An arginine on an exposed loop stood out at this site on the DNA repair enzyme Nei2, a DNA-(apurinic or apyrimidinic site) lyase. Much of the CDR3 loop of the binder, a 121-residue nanobody, gathered around it. Nothing was measured in a lab: every structure and outcome here was computed.

Target sequence: MPEGDTVFHTAAALRAALEGKTLTRCDVRVPRYATVDLSGAVVDEVLSRGKHLFIRAGSASIHSHLKMEGAWRIGHTKVAPHRIRIVLETADTRAIGIDLGILEVLDRGTDMDAVAYLGPDLLGPDWEPRVAADNLAADPDRPLAQALLDQRVMAGVGNVYCNELCFVFGRLPTAPVGTLKDPLRVVQRARDMLWLNRSRWNRTTTGDTRNGRQLWVYGRAGEPCRRCGTLIQTDRGGERVTYWCPVCQTAS

Starting nanobody: EVQLVESGGRLVRTGGSLRLSCAASGRTSDIDVMGWFRQAPGKEREVVAKINWESGVSWHADFVKGRFTISRDNAKNTVYLQMNSLKPEDTAVYYCAAIILGSKKPGYDYWGQGTQVTVSS

This is the structural model for those sequences.
Amino acid sequence: MPEGDTVFHTAAALRAALEGKTLTRCDVRVPRYATVDLSGAVVDEVLSRGKHLFIRAGSASIHSHLKMEGAWRIGHTKVAPHRIRIVLETADTRAIGIDLGILEVLDRGTDMDAVAYLGPDLLGPDWEPRVAADNLAADPDRPLAQALLDQRVMAGVGNVYCNELCFVFGRLPTAPVGTLKDPLRVVQRARDMLWLNRSRWNRTTTGDTRNGRQLWVYGRAGEPCRRCGTLIQTDRGGERVTYWCPVCQTAS
Amino acid sequence: EVQLVESGGRLVRTGGSLRLSCAASGRTSDIDVMGWFRQAPGKEREVVAKINWESGVSWHADFVKGRFTISRDNAKNTVYLQMNSLKPEDTAVYYCAAIILGSKKPGYDYWGQGTQVTVSS
Repeated sequence: MPEGDTVFHTAAALRAALEGKTLTRCDVRVPRYATVDLSGAVVDEVLSRGKHLFIRAGSASIHSHLKMEGAWRIGHTKVAPHRIRIVLETADTRAIGIDLGILEVLDRGTDMDAVAYLGPDLLGPDWEPRVAADNLAADPDRPLAQALLDQRVMAGVGNVYCNELCFVFGRLPTAPVGTLKDPLRVVQRARDMLWLNRSRWNRTTTGDTRNGRQLWVYGRAGEPCRRCGTLIQTDRGGERVTYWCPVCQTAS
Repeated sequence: EVQLVESGGRLVRTGGSLRLSCAASGRTSDIDVMGWFRQAPGKEREVVAKINWESGVSWHADFVKGRFTISRDNAKNTVYLQMNSLKPEDTAVYYCAAIILGSKKPGYDYWGQGTQVTVSS
């Protein structure tokens, strides 16, 4: 599942492949943008904001969001043609956007308007932990998981990091955010987790990179809690799946 | 840093009762879970019972269910193990342990020195 760490290192890979180069092909396979052709434009910047990616070329900005299934691939790839949403080529490289949840071509001068609503970006140069902590704590009755997933609080946390943070700080995903003892420590730990994983193939929140040992709770239903040994529980009935340890995590 | 000190271990007869105490000191505000473990000579350490510090939700190993009860007194920073219907198999060193909120380590973060429980025939 792509989260802010995945998008950050995707942006780095696309930057290495495209930045400073002239597009020789731009094929946007979205009906609204079928007549867009950026061939001849120079890609002069690739950047991320939270879970959003921007490829700036000439007067245009290609905005994408991976959602749950999307990916960018560089080089030759074996992908069914109907899954390819965009093809970008230069003289010596090729990048394809696959199953992108959002894909749009914006005016470069105002492209950041699309992400103006985001809170502080956990992996951005202007990260502001006190602002993020104030945003997190602003509605004390709000369920913790909902607050952590809210990109207006801070940008980059998805469902994996949300569940892992709830575990580390001993709260059920449904616990009111006002029960947190130290919201500043929570957002700082979120930053540390994403920062650790910003250029990794495998995400780890435990610090252990060995297969099957990377995560505290996510995807571990029926397995022993790594702290206390109690079996991890799951609920798949909500909009997003949740995982928790019923002994380590409390409602209040 | 948290320090844990167990007390109450002694010699008791089969069928007897005993209450263990574990006093926590230091940065106790970060405690998430407290647990009792035991280790008999030549055996691996095993969990006996555990309790969430704030909620009081508890868990007991099957080999002690109905006989042992974990409880806590937050005002005294103390966790207890009430041990009833003691058997010779319960002879072990009993350890108190704590899990701290926000720790990056698996397992329990702090351990007491242990208290000896001996159950005679």

Residues are numbered sequentially along each chain, with no antibody numbering scheme. That arginine was the target's Arg227, which met the binder's Ile99, Asp109 and CDR3 backbone. CDR3 also reached the target's helical residues Val168, Phe169 and Arg189, while CDR1 and CDR2 lay against target loop residues including Arg171, Lys181, Val247 and Cys248. Each trial made one or more swaps in the best nanobody so far, called the reference, and was compared with it.

## Trial 1: Position 101

After Leu101→Met, predicted affinity for the target fell below that of the starting design. In CDR3, Leu101 had rested against the ring of the target's Phe169. The variant could not be placed reliably, so the contacts of methionine were unknown. Both side chains are hydrophobic, but methionine is unbranched and more flexible, and it may have fitted the ring less snugly. The starting design remained the reference.

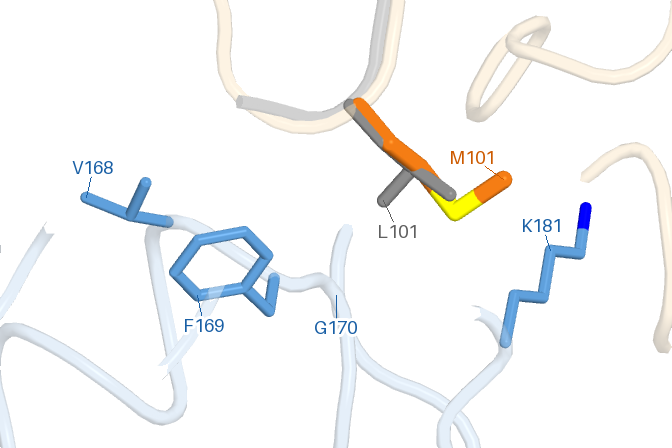
Leu101→Met laid onto the earlier design's pose, with the old side chain in gray, the new one in orange, and target residues Val168, Phe169, Gly170 and Lys181 in blue. Here and below, any dashes link polar atoms that lie close in one sampled model; only those that persist from model to model count as bonds in the text.

## Trial 2: Position 54

Glu54→Thr was computed to be a large impairment. Glu54, in CDR2, had formed salt bridges with the target's Arg171 and Lys181, and with threonine no dependable pose emerged. Threonine is shorter and neutral, so it probably lacked both the reach and the charge to pair with these basic residues. The swap was dropped.

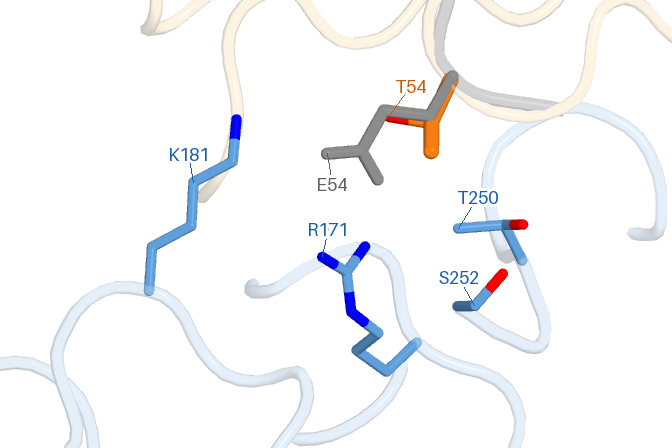
Glu54→Thr laid onto the earlier design's pose, near target residues Arg171, Lys181, Thr250 and Ser252.

## Trial 3: Positions 32, 55 and 99

Together, Asp32→Ser, Ser55→Arg and Ile99→Thr strengthened predicted binding. In CDR1, Asp32 had leaned on the target's Cys248, which the smaller serine only grazed. In CDR2, Ser55 had hardly reached the target's Thr250, whereas arginine lay against it and hydrogen-bonded to the target's Ser252. In CDR3, threonine kept isoleucine's packing against the target's Arg227 but gave up its contact with neighbouring Cys228.

The gain could have come from the added contacts at position 55, the removal of a charge at 32, or a smaller, more polar side chain at 99. Because the swaps arrived together, none could be credited alone. All three entered the new reference.

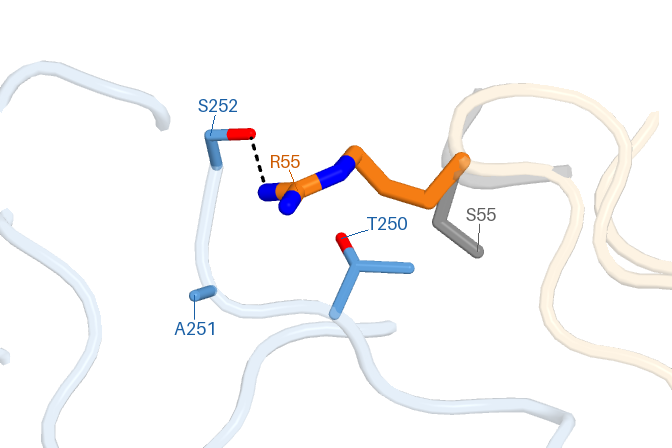
Ser55→Arg with target residues Thr250, Ala251 and Ser252.

## Trial 4: Position 55

Arg55→Asn appeared highly beneficial to modelled binding. Arginine's packing against the target's Thr250 and its hydrogen bond to the target's Ser252 gave way to a hydrogen bond with Thr250 itself. A short amide has less freedom to lose on binding than arginine does, and it brings no positive charge to an already basic site. Either feature may have helped. Asn55 was carried forward, showing that a member of a successful group of swaps can still be bettered.

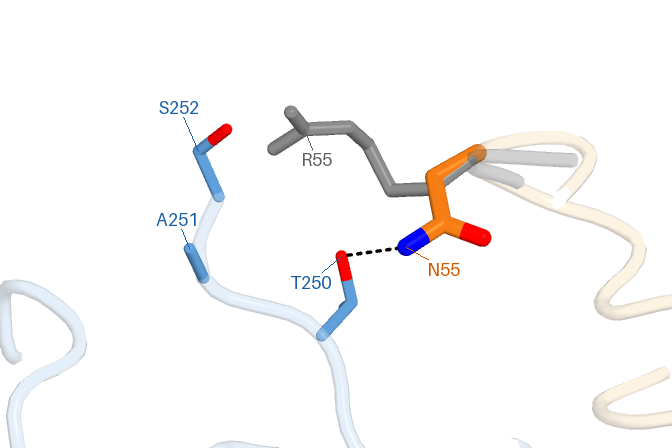
Arg55→Asn with target residues Thr250, Ala251 and Ser252.

## Trial 5: Position 54

With Glu54→Tyr, the binder was predicted to be far looser than the reference. Glutamate's salt bridges with the target's Arg171 and Lys181 were no longer possible, and the variant had no trustworthy pose. Tyrosine has ample length and can form hydrogen bonds, so the result suggested that reach alone could not stand in for a carboxylate. Glu54 stayed.

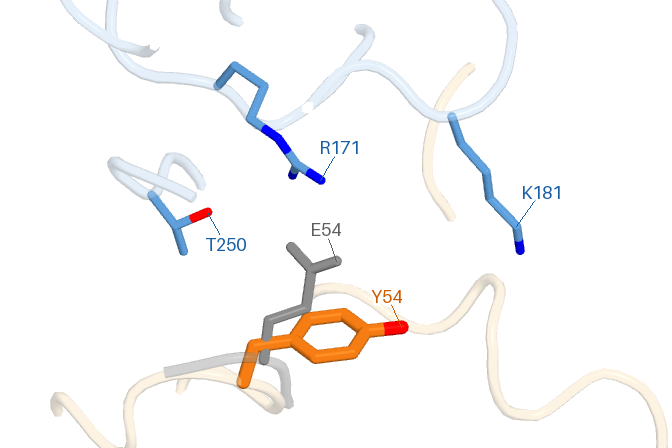
Glu54→Tyr with target residues Arg171, Lys181 and Thr250.

## Trial 6: Position 54

Within the binder, Glu54→Leu sharply decreased the expected affinity. Leucine is close to glutamate in size, but it has nothing polar to offer the target's Arg171 and Lys181. Its placement was uncertain, though a hydrocarbon here would plausibly screen those charges from water without compensating them. The reference was unchanged.

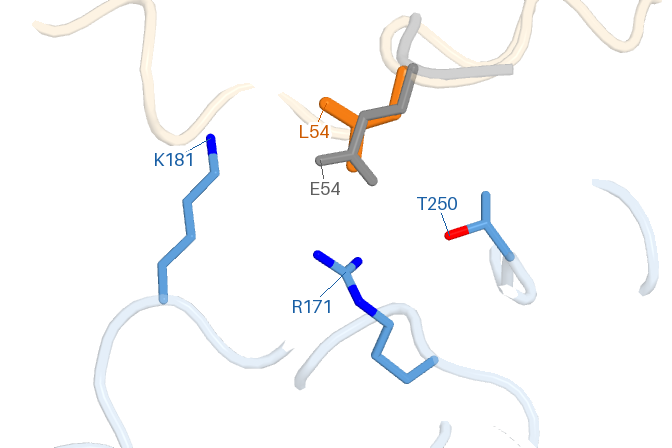
Glu54→Leu with target residues Arg171, Lys181 and Thr250.

## Trial 7: Position 52

Computed affinity dropped steeply following Asn52→Leu. In CDR2, Asn52 had hydrogen-bonded to the backbone of the target's Val247, and the leucine variant could not be docked with confidence. Leucine resembles asparagine in outline, but its side chain cannot make that bond. A small polar contact to the target's main chain may therefore have helped hold CDR2 in register. Asn52 was kept.

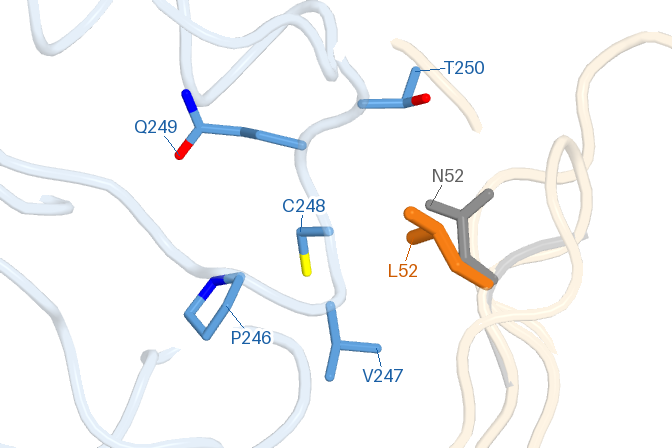
Asn52→Leu laid onto the earlier design's pose, beside target residues Pro246 through Thr250.

## Trial 8: Position 107

For Gly107→Thr, the prediction was a severe impairment. Gly107 had brought the CDR3 backbone close enough to hydrogen-bond with the backbone of the target's Arg226 and with the target's Arg227. No reliable arrangement was found for threonine. Backbone bonds can still depend on the residue that makes them, because glycine allows close approaches and bends that other residues resist. A branched side chain probably interfered with these, and the swap was discarded.

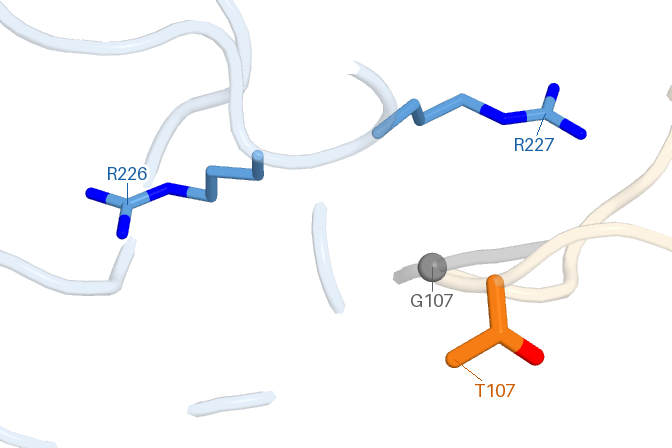
Gly107→Thr with target residues Arg226 and Arg227.

## Trial 9: Positions 99, 104 and 105

The combination of Thr99→Leu, Lys104→Glu and Lys105→Gly greatly weakened predicted binding. In the reference's CDR3, Thr99 had sat against the target's Arg227, Lys104 had lain along the target's Arg189, and the backbone of Lys105 had hydrogen-bonded to Arg227. The variant's pose was too uncertain to read new contacts from.

A glutamate near an arginine looks attractive on paper, but leucine may have crowded position 99, and glycine may have made the loop too mobile. The trial could not separate these effects, and none of the swaps was kept.

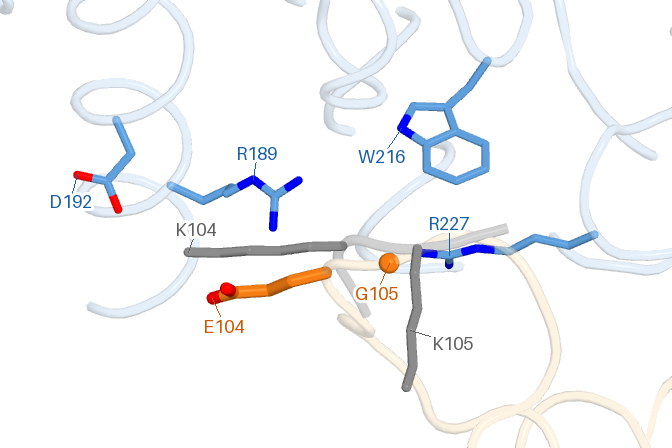
Lys104→Glu and Lys105→Gly with target residues Arg189, Asp192, Trp216 and Arg227.

## Trial 10: Position 102

Gly102→Asp appeared beneficial to computed binding. This CDR3 glycine had used its backbone to hydrogen-bond with the target's Arg189 and the main chain of the target's Val168. Aspartate preserved the bond to Val168, nestled against the target's Val168, Phe169, Arg185 and Arg189, and formed salt bridges with both arginines.

There were costs elsewhere. The binder's Leu101 lost its packing against the target's Lys181 and a backbone hydrogen bond to Arg185, and the binder's Pro106 came away from the target's Trp216. Pairing an acid with this basic patch apparently outweighed them, and Asp102 joined the reference.

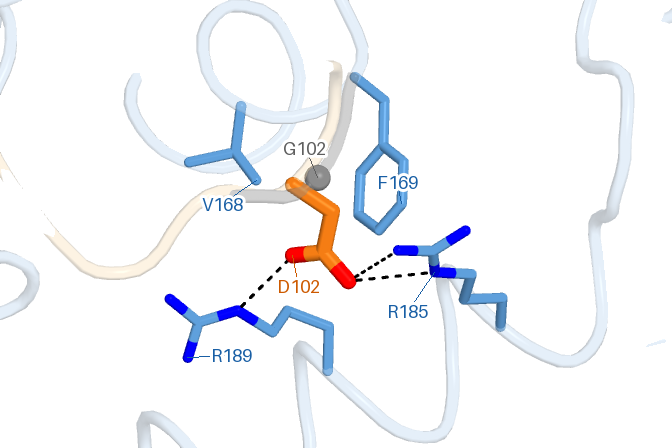
Gly102→Asp with target residues Val168, Phe169, Arg185 and Arg189.

## Trial 11: Position 107

Gly107→Trp gave a binder expected to be much looser than the reference. Where glycine's backbone had bonded to the target's Arg226 and Arg227, tryptophan yielded no credible pose. A small branched side chain and a large aromatic one had now both fared badly, which suggested that this spot needed glycine's lack of bulk or its backbone freedom. Gly107 stayed.

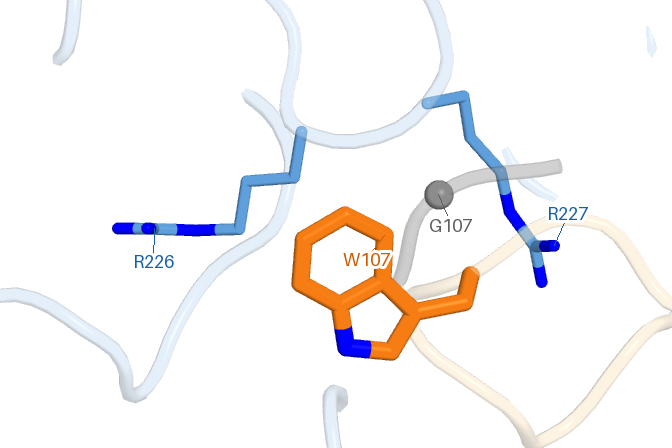
Gly107→Trp with target residues Arg226 and Arg227.

## Trial 12: Position 108

Within CDR3, Tyr108→Met decreased the binder's predicted affinity. Tyrosine had pressed against the target's Cys228, while methionine only brushed that residue and the adjacent Arg227. The binder's Pro106 regained contact with the target's Trp216, but this did not make up the difference. A broad, rigid ring probably covered the surface better than a thin, flexible chain, and Tyr108 was retained.

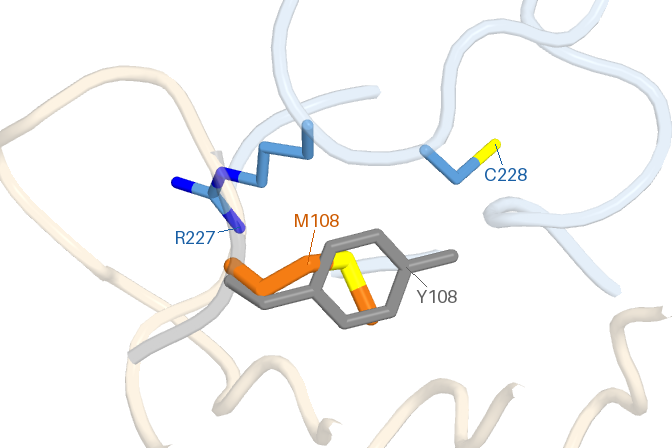
Tyr108→Met with target residues Arg227 and Cys228.

## Trial 13: Position 33

After Val33→Ala, modelled affinity fell far below that of the reference. Val33, in CDR1, had been tucked against the target's Val247 and Cys248, and the alanine variant had no well-defined placement. Trimming valine's branches likely left a gap in this small hydrophobic contact, a reminder that a conservative swap can be costly. The reference kept Val33.

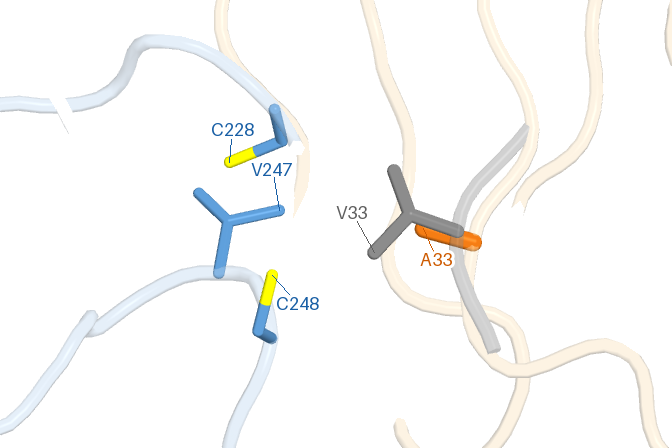
Val33→Ala laid onto the earlier design's pose, with target residues Cys228, Val247 and Cys248.

## Trial 14: Position 99

Thr99→Arg was predicted to be a major impairment. Threonine had packed against the target's Arg227, and the variant's contacts could not be established. The swap would have put a long, positively charged side chain beside another, so repulsion, crowding or both were plausible causes. Thr99 remained.

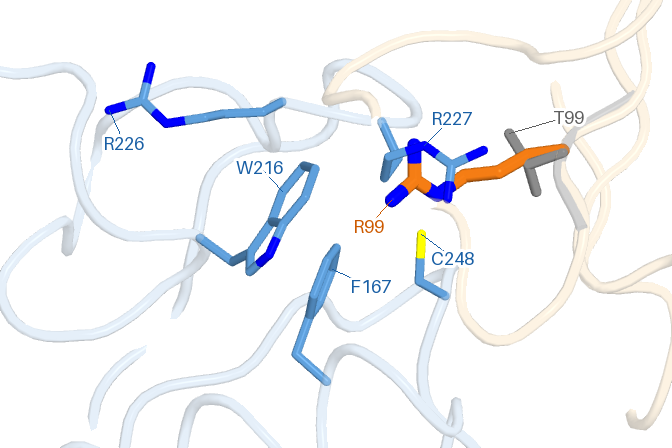
Thr99→Arg laid onto the earlier design's pose, with target residues Phe167, Trp216, Arg226, Arg227 and Cys248.

## Trial 15: Position 54

Glu54→Gln weakened computed binding. Glutamine made a hydrogen bond to the target's Arg171 in place of the salt bridges with Arg171 and Lys181, and the binder's Asn55 lost its hydrogen bond to the target's Thr250.

This was the cleanest test of charge at position 54, since glutamine keeps nearly the same shape. Its remaining polar contact may explain why the setback was milder than with threonine, tyrosine or leucine, although those were compared with earlier references. The negative charge itself seemed to matter, and Glu54 was kept.

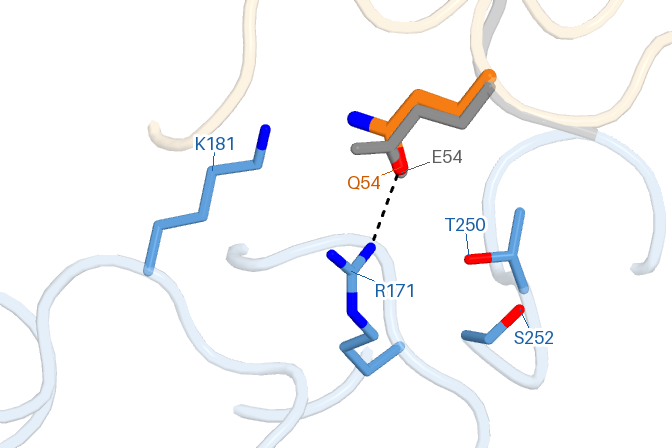
Glu54→Gln with target residues Arg171, Lys181, Thr250 and Ser252.

## Trial 16: Position 101

Leu101→Gln appeared strongly detrimental to predicted binding. Leucine had packed against the target's Phe169, whereas glutamine merely skimmed that ring and the target's Val168, Arg171, Lys181 and Arg185. The binder's Pro106 again recovered its contact with the target's Trp216 without rescuing the design. Taken with the methionine result, this suggested that both hydrophobicity and shape counted here. Leu101 stayed.

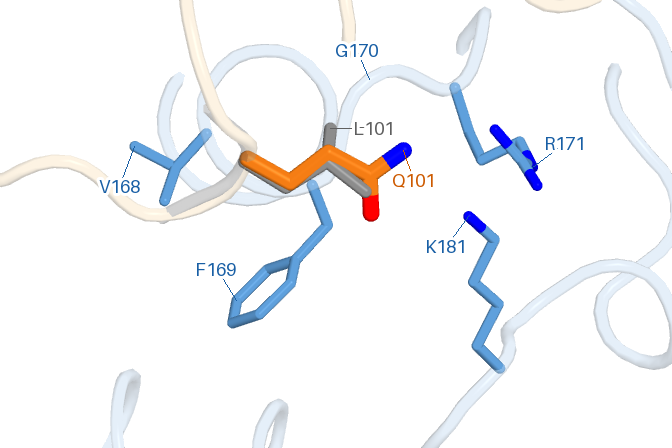
Leu101→Gln with target residues Val168, Phe169, Gly170, Arg171 and Lys181.

## Trial 17: Positions 99, 101 and 107

With Thr99→Ile, Leu101→Met and Gly107→Ala, the binder was modelled as far looser than the reference. The original residues had engaged the target's Arg227, Phe169 and Arg226, and the variant gave no convincing pose. Methionine at 101 had already done poorly alone, as had other replacements for Gly107, while isoleucine at 99 had made contacts in the starting design. Suspicion thus leaned toward positions 101 and 107, but the trial could not apportion the loss. All three swaps were dropped.

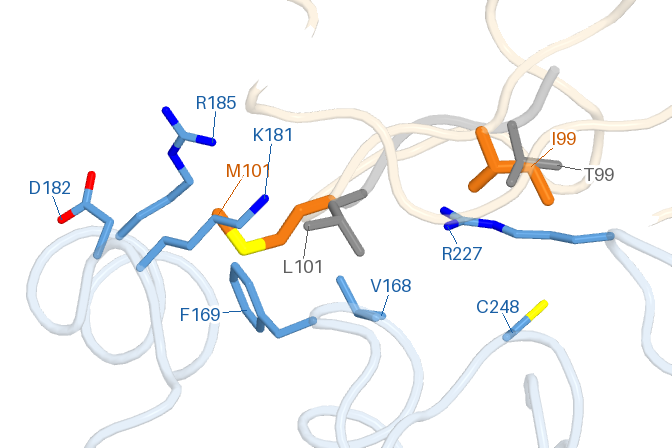
Leu101→Met and Thr99→Ile with target residues including Val168, Phe169, Lys181, Arg185, Arg227 and Cys248.

## The resulting design

The best design overall was the reference set in trial 10, which carried Asp32→Ser, Ser55→Asn, Ile99→Thr and Gly102→Asp relative to the start. Its predicted binding was far better than that of the starting design, although its modelled interface was only moderately confident.

Final nanobody: EVQLVESGGRLVRTGGSLRLSCAASGRTSDISVMGWFRQAPGKEREVVAKINWENGVSWHADFVKGRFTISRDNAKNTVYLQMNSLKPEDTAVYYCAATILDSKKPGYDYWGQGTQVTVSS

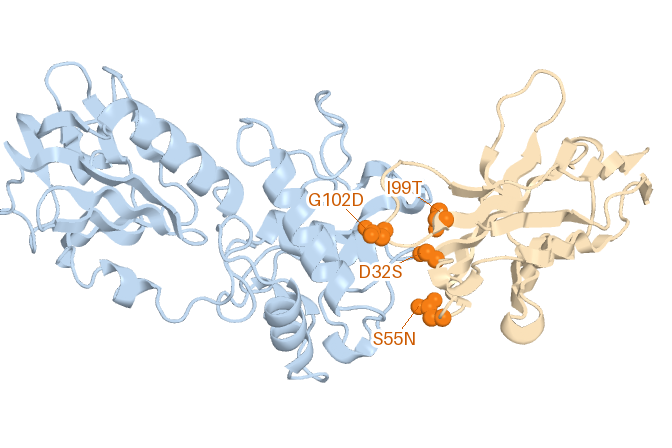
The whole final complex, with the target in pale blue, the binder in pale orange, and side chains that differ from the start as orange spheres.

## What the target wanted

The predictions favored acidic side chains facing the target's basic ones: binder Glu54 with target Arg171 and Lys181, and binder Asp102 with target Arg185 and Arg189. The binder's Asp109 and Asp30 also formed salt bridges, with the target's Arg227 and Arg185 respectively, but neither was varied.

Among these charges, the predictions preferred well-fitted hydrophobic groups, with valine at 33 against the target's Val247 and Cys248, leucine at 101 against its Phe169, and tyrosine at 108 against its Cys228. Short amides suited binder positions 52 and 55, where they hydrogen-bonded to the target's Val247 backbone and Thr250. Beside the target's Arg226 and Arg227, the best design had glycine at 107 and a compact threonine at 99, though threonine's advantage over isoleucine was never isolated.

The swaps to avoid, by these predictions, were those that neutralized Glu54, removed the amide at 52, shrank Val33, put flexible or polar chains in place of Leu101, traded the ring at 108 for methionine, placed arginine at 99, or added a side chain at 107.